The starting design was a nanobody directed at SoxS, a bacterial regulatory protein. Every structure and binding outcome described here was computed rather than measured.

Target sequence: MSHQKIIQDLIAWIDEHIDQPLNIDVVAKKSGYSKWYLQRMFRTVTHQTLGDYIRQRRLLLAAVELRTTERPIFDIAMDLGYVSQQTFSRVFRRQFDRTPSDYRHRL

Starting nanobody: QVQLQESGGGLVQAGGSLRLSCTASGRTFLLFLMGWFRQAPGKEREFVATVIVNRDRTDYADSVKGRFTISRDNAKNTVYLQMNSLKPEDTAVYYCAAIDVSSGGSRLRFRYWGQGTQVTVSS

Backbone model:
Amino acid sequence: MSHQKIIQDLIAWIDEHIDQPLNIDVVAKKSGYSKWYLQRMFRTVTHQTLGDYIRQRRLLLAAVELRTTERPIFDIAMDLGYVSQQTFSRVFRRQFDRTPSDYRHRL
Amino acid sequence: QVQLQESGGGLVQAGGSLRLSCTASGRTFLLFLMGWFRQAPGKEREFVATVIVNRDRTDYADSVKGRFTISRDNAKNTVYLQMNSLKPEDTAVYYCAAIDVSSGGSRLRFRYWGQGTQVTVSS
Repeated sequence: MSHQKIIQDLIAWIDEHIDQPLNIDVVAKKSGYSKWYLQRMFRTVTHQTLGDYIRQRRLLLAAVELRTTERPIFDIAMDLGYVSQQTFSRVFRRQFDRTPSDYRHRL
Repeated sequence: QVQLQESGGGLVQAGGSLRLSCTASGRTFLLFLMGWFRQAPGKEREFVATVIVNRDRTDYADSVKGRFTISRDNAKNTVYLQMNSLKPEDTAVYYCAAIDVSSGGSRLRFRYWGQGTQVTVSS
């Protein structure tokens, strides 16, 4: 209950702020726990690290944006905190086996 | 895991309205996206509408745009489909579906599905 509830509330907050800078320091400050303890709780409840969760969430959001809008791929990448479109495309391709452009056009 | 339960289906005359509900229970904090699909007899299941959990972002099939509205009550873990100006071609079993954060591979995959609720629109 307590650990699961803590992480449930944190996930809701992360999801509402997913398009903002979210690193372990920011999330730990929000939670009121040390970085180490937070990561331990998060892994126990979610079976993922916090960093992996945020990355997966962002890539899922990017996938939806690519299929449902005409927004430039550059803008999508920047809004999700990637330093460049090249970095975003590489990470996206590793997860989805398609470049963002190919994914948008259902190739 | 996550369980989805639909309600609100029924019989309605053409031009009428109906409101479907889908309530999620279980590990709902992992959900990313919820939505509705429908399947008429002898046809493939087709997309109707989606909403991203915790964001105000929706998407609709062209055939229902302007007539159907999806919304979410985050406090109740419930998604609604308001269906207006119903037509006989809207007759189908309507399914609630969801994607969680553990989605993998080269496609978005709806991992969770409800049992379906029948909507019948008579002439």

Residues are numbered sequentially along each chain, not by an antibody scheme. In the binder's CDR1, F29 lay against target Q4, Q8, I11 and V45, while F32 covered target R57, L60, L61 and V64. In CDR2, N54 hydrogen-bonded to target D15, and the binder's own R57 made a salt bridge with target E65 and a hydrogen bond to T68. In CDR3, V101 rested on target Y53 and R57, and L108 on L60 and A63. Each step mutated the incumbent, meaning the best design so far.

The first step changed G to V at position 104, and the binder was predicted to bind far more tightly. This CDR3 glycine had only grazed target Q95, whereas valine settled against Q56, L60 and Q95, probably covering nonpolar surface that glycine left bare. Binder R27 and L30 also gained contact with target H47 and Y53, respectively, although binder L31 lost a backbone hydrogen bond to target R57. The variant became the incumbent.

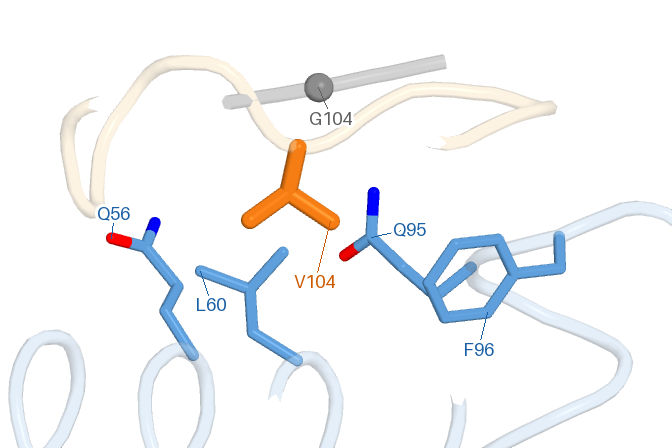
G to V at position 104, with the old residue in gray, the new in orange, and target Q56, L60, Q95 and F96 in blue. Only one of the repeated predictions is pictured each time, with dashes for its possible hydrogen bonds; some don't hold up in repeat predictions, and the text doesn't count them.

The form with N to D at position 54 and R to Y at position 57 had a much weaker predicted grip. It could not be placed reliably on SoxS and was dropped. Aspartate would put a negative charge beside target D15, and tyrosine would remove the positive charge facing E65, so either mutation could have hurt.

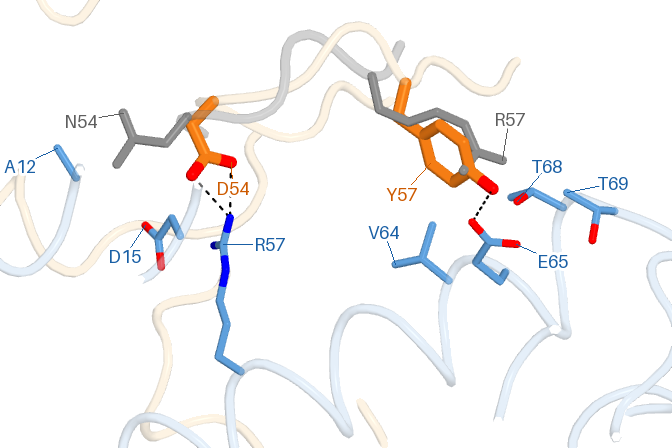
N to D at position 54 and R to Y at position 57, with target D15, E65 and T68.

For F to L at position 32 with V to A at position 101, computed affinity held roughly steady. Leucine reached the same target residues as phenylalanine, while alanine gave up target Y53 and Q56 and merely brushed L60. The binder shifted, its T28 and L31 gaining hydrogen bonds to target Q8 and R57 as its R27 and L30 let go of H47 and T46. Gains and losses may have cancelled, and the incumbent stayed.

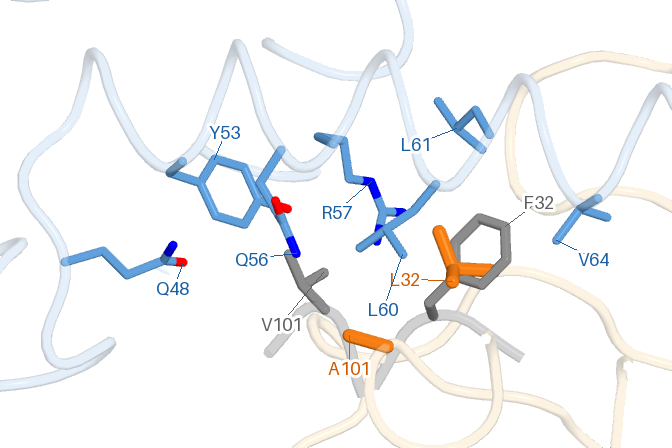
F to L at position 32 and V to A at position 101, with target Y53, Q56, R57, L60, L61 and V64.

With V to P at position 53, the binder was expected to bind far more loosely. The valine's backbone had hydrogen-bonded to target R57. Proline restricts backbone geometry and may have distorted CDR2, but the variant gave no trustworthy pose to confirm this and was discarded.

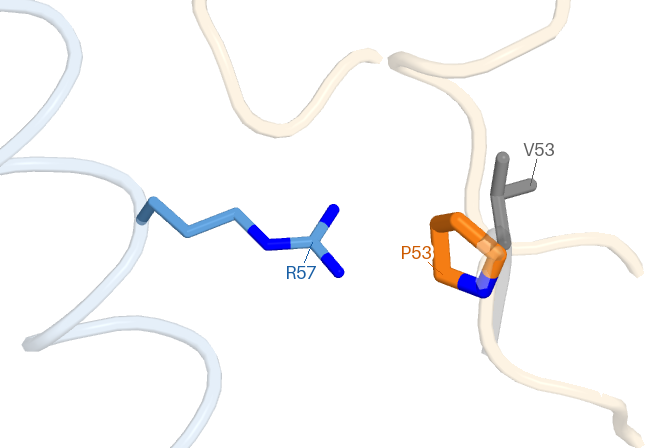
V to P at position 53, laid onto the earlier design's pose beside target R57.

Changing R to P at position 57 greatly loosened the modelled grip. Proline could offer neither the arginine's salt bridge to target E65 nor a side-chain hydrogen bond to T68. No dependable binding arrangement emerged, and the incumbent stood.

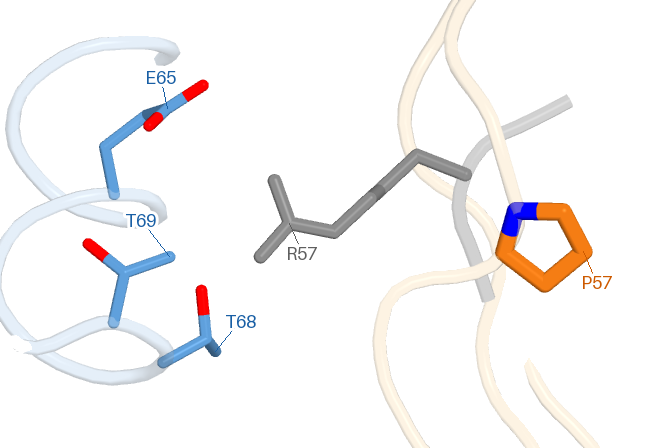
R to P at position 57, with target E65, T68 and T69.

For F to L at position 32 with R to N at position 107, predicted affinity declined steeply. This time leucine kept target L60 and V64 but lost R57 and L61, and asparagine gave up the arginine's faint contact with target F96 and Y103. Binder R27, F29 and L30 lost packing too. Since the leucine had been tolerated earlier, the asparagine or the combination may have been responsible. Neither mutation was kept.

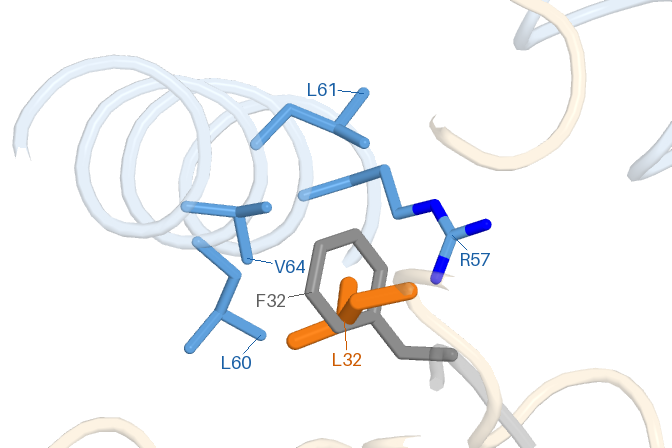
F to L at position 32, with target R57, L60, L61 and V64.

Once D to S at position 59 and D to W at position 100 were introduced, computed binding was far looser. The aspartates had only skimmed target T68 and L60, respectively, so their contacts did not explain the loss. The bulky tryptophan may have disturbed CDR3, but the pose was uncertain. The pair was rejected.

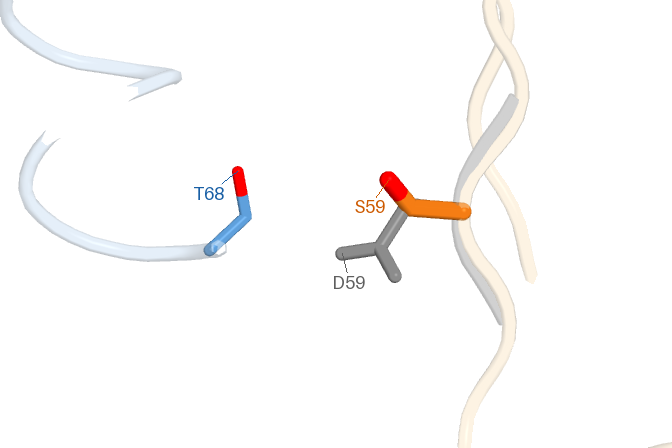
D to S at position 59, overlaid on the earlier design's pose near target T68.

The form carrying N to S at position 54 and V to A at position 101 was predicted to grip much less tightly. It found no convincing placement and was set aside. The alanine had been tolerated in another pairing, which cast suspicion on serine, perhaps too short to reach target D15 as asparagine had.

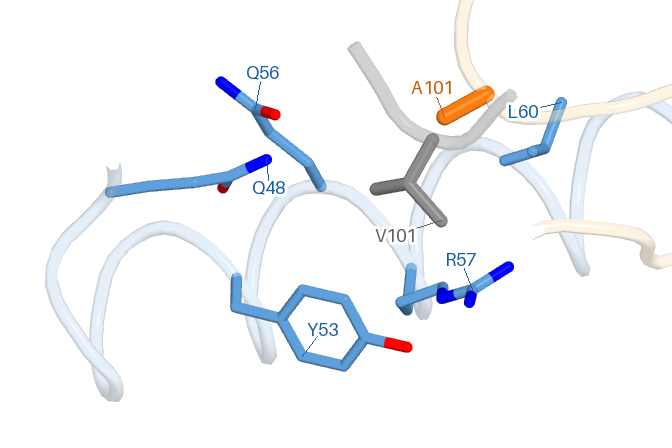
V to A at position 101, with target Y53, Q56, R57 and L60.

For L to R at position 30 with R to Y at position 57, modelled affinity fell sharply. A charged side chain replaced the leucine lying against target T46 and Y53, and the charge facing target E65 was again removed. Both were plausible liabilities, though no reliable structure showed their effects. The incumbent remained.

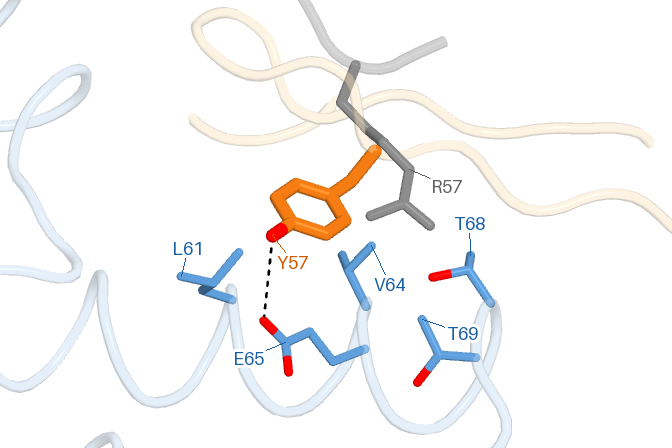
R to Y at position 57, with target L61, V64, E65 and T68.

With L to I at position 31 and V to S at position 53, the binder was predicted to bind much more weakly. The leucine had scarcely met target R57, and the valine had bonded to it through backbone atoms that serine also has, so the contacts offered little explanation. The variant, whose placement was unresolved, went no further.

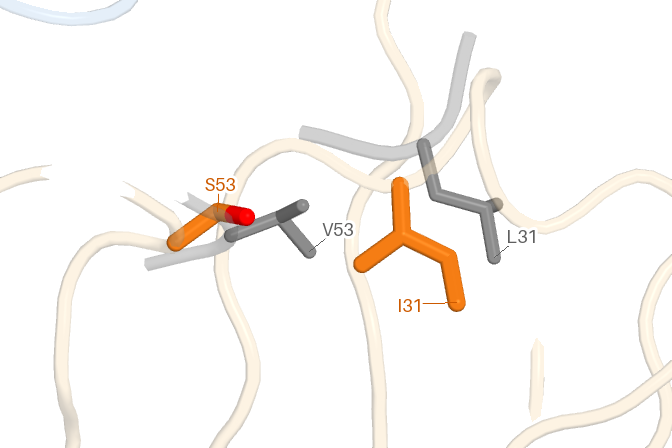
L to I at position 31 and V to S at position 53, with no target residue close enough to be drawn.

The form with R to I at position 57 and L to I at position 108 had a far looser modelled grip. The former removed the partner of target E65 and T68, and the latter reshaped a side chain resting on target A63. The pose was too uncertain to apportion blame, and both were discarded.

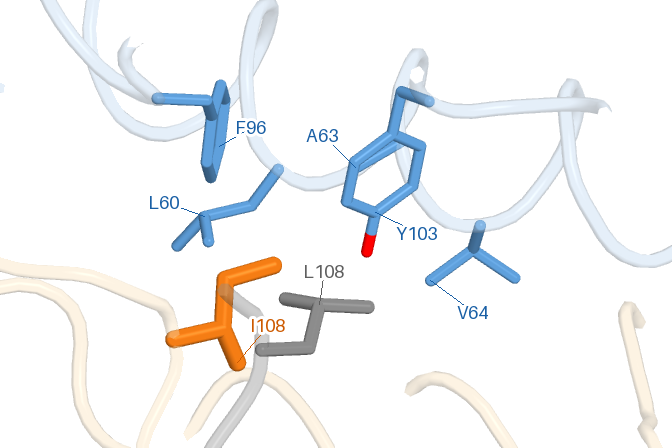
L to I at position 108, with target L60, A63, V64, F96 and Y103.

The next step made R to Y at position 57 alone, and computed affinity declined steeply. With no credible pose, the variant was dropped. Replacing the partner of target E65 and T68 with a neutral ring was thus damaging by itself, so the tyrosine's earlier companions at positions 54 and 30 could not be judged.

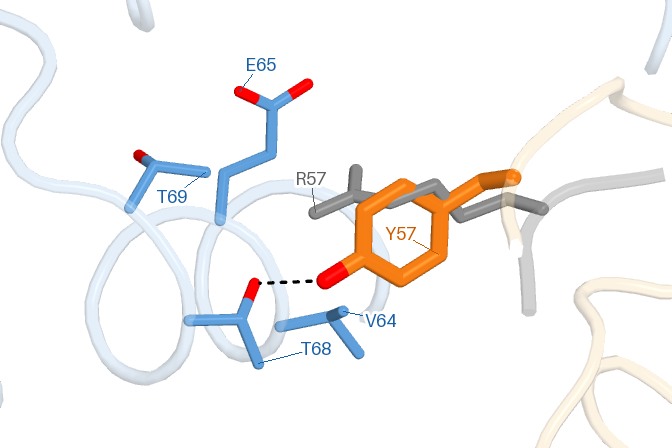
R to Y at position 57, with target V64, E65, T68 and T69.

Once I to V at position 52 and R to K at position 57 were introduced, predicted binding tightened. Isoleucine had leaned on target L61, which valine only grazed. Lysine lost the salt bridge to target E65 but kept the hydrogen bond to T68 and lay along V64, suggesting that a long, positive side chain mattered more than the bridge itself. Binder D59, G105 and S106 gained contacts with target T68, Q95 and F96, respectively. Neither mutation could be credited alone, and both entered the incumbent.

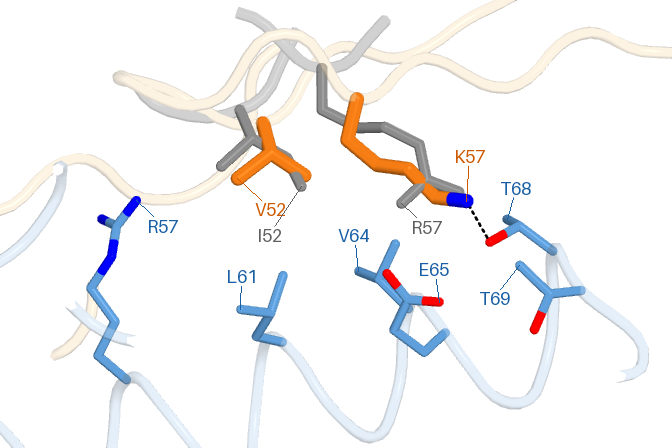
I to V at position 52 and R to K at position 57, with target L61, V64, E65 and T68.

The form with S to T at position 106 was predicted to grip about as tightly. Threonine sat against target F96 and D97 just as serine had, its extra methyl group apparently adding little. Serine stayed.

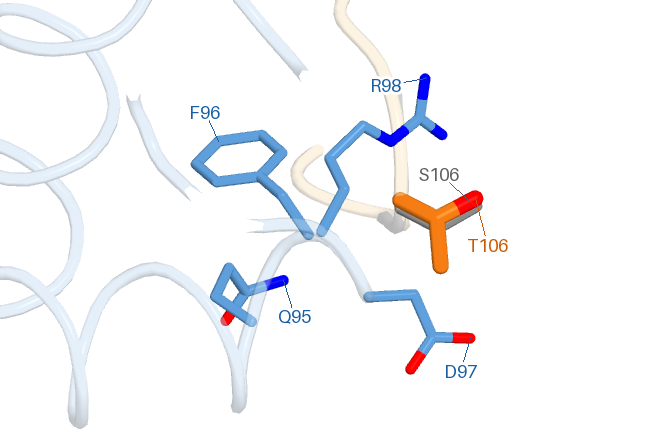
S to T at position 106, with target Q95, F96, D97 and R98.

For N to R at position 54 with K to I at position 57, expected affinity fell greatly. Arginine may have been too long to replace the asparagine's hydrogen bond to target D15, and isoleucine's side chain could not bond to T68. No reliable pose emerged, and the incumbent stood.

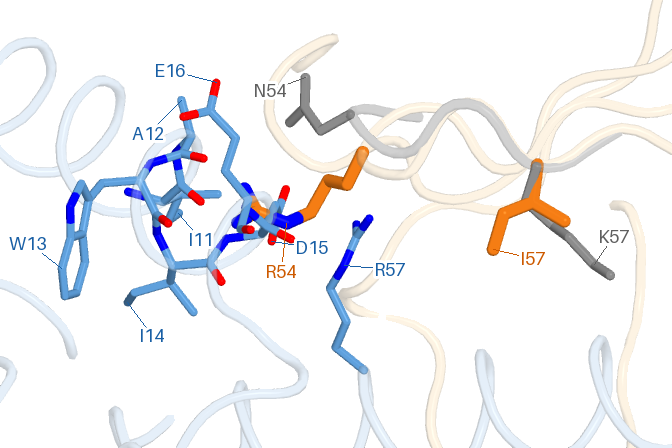
N to R at position 54 and K to I at position 57, laid onto the earlier design's pose near target A12, D15 and E16.

With S to N at position 102 and R to E at position 109, the binder was computed to bind more tightly. Serine had made no lasting target contact, whereas the longer asparagine hydrogen-bonded to target Q48. Position 109 had no stable contact before or after, though its reversed charge may have acted indirectly. Binder V101 gained a backbone hydrogen bond to target Q56, while V104 lost packing against Q95. The pair became the incumbent, their separate contributions unknown.

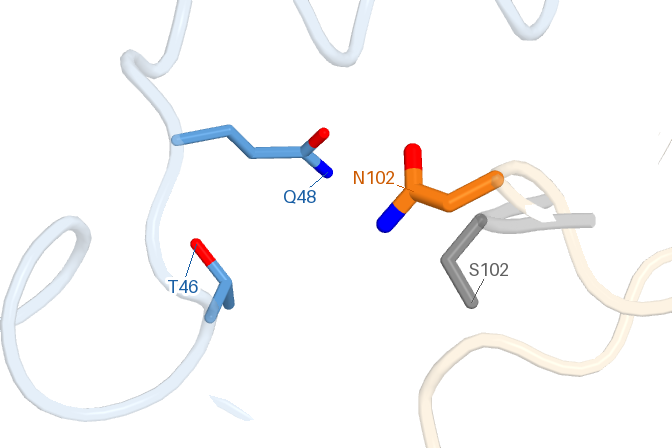
S to N at position 102, with target T46 and Q48.

The form with L to I at position 30 and G to N at position 105 had a much weaker predicted grip. Isoleucine lost the leucine's contact with target Y53, and asparagine lost the glycine's backbone hydrogen bond to Q95, perhaps because the loop needed glycine's flexibility. Binder K57 and S106 also let go of target T68 and F96, though R55 gained a bond to E16. Neither mutation was kept.

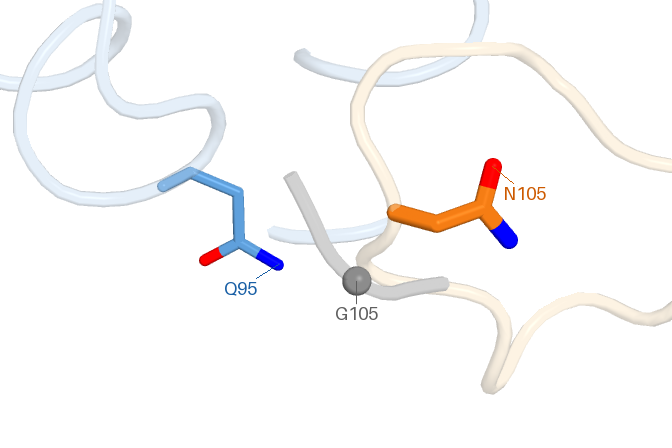
G to N at position 105, with target Q95.

For K to D at position 57 with S to Y at position 106, modelled affinity dropped sharply. Aspartate traded the lysine's contacts with target V64 and T68 for likely repulsion from E65. Serine had nestled against target F96 and D97, while the bulkier tyrosine only brushed F96, R98 and Y103. Binder R55, V101 and N102 also lost bonds to target D19, Q56 and Q48. The pair was rejected.

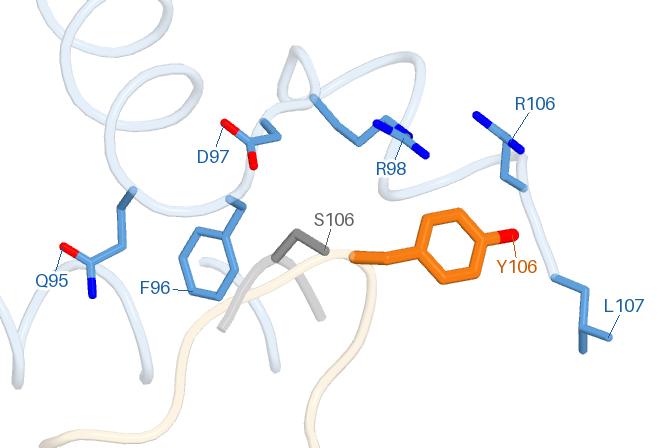
S to Y at position 106, with target F96, D97 and R98.

The best design carried V52, K57, N102, V104 and E109. It had a confidently modelled interface and was predicted to bind far more tightly than the start.

Final nanobody: QVQLQESGGGLVQAGGSLRLSCTASGRTFLLFLMGWFRQAPGKEREFVATVVVNRDKTDYADSVKGRFTISRDNAKNTVYLQMNSLKPEDTAVYYCAAIDVNSVGSRLEFRYWGQGTQVTVSS

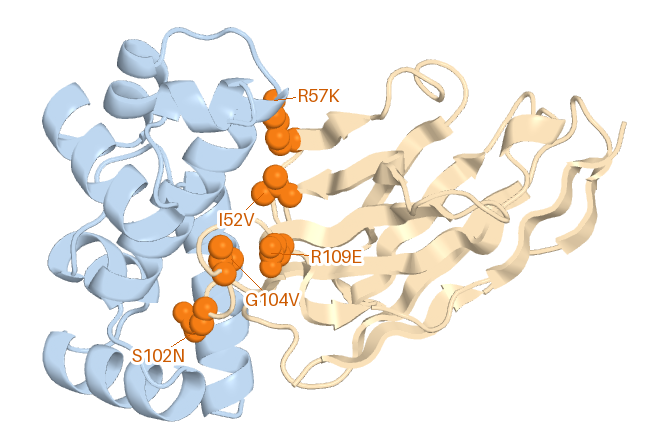
The final complex, with the target in pale blue, the binder in pale orange, and side chains that differ from the start as orange spheres.

The predictions favored nonpolar cover over the SoxS helices: binder F29 on target I11 and V45, L30 and V101 on Y53, F32 and V104 around L60, and L108 on A63. Valine at position 104 gave the only gain traceable to one mutation. Around this patch they favored polar partners, with binder N54 facing target D15, R55 facing D19 and N102 facing Q48. Binder position 57 fared best with a long, positive side chain bonding to target T68, and position 106 with a small one. The predictions argued against proline at binder position 53 or 57 and tyrosine at 57. Less certainly, since the mutations came in pairs, they disfavored isoleucine or aspartate at 57 and replacing binder L30, N54 or G105.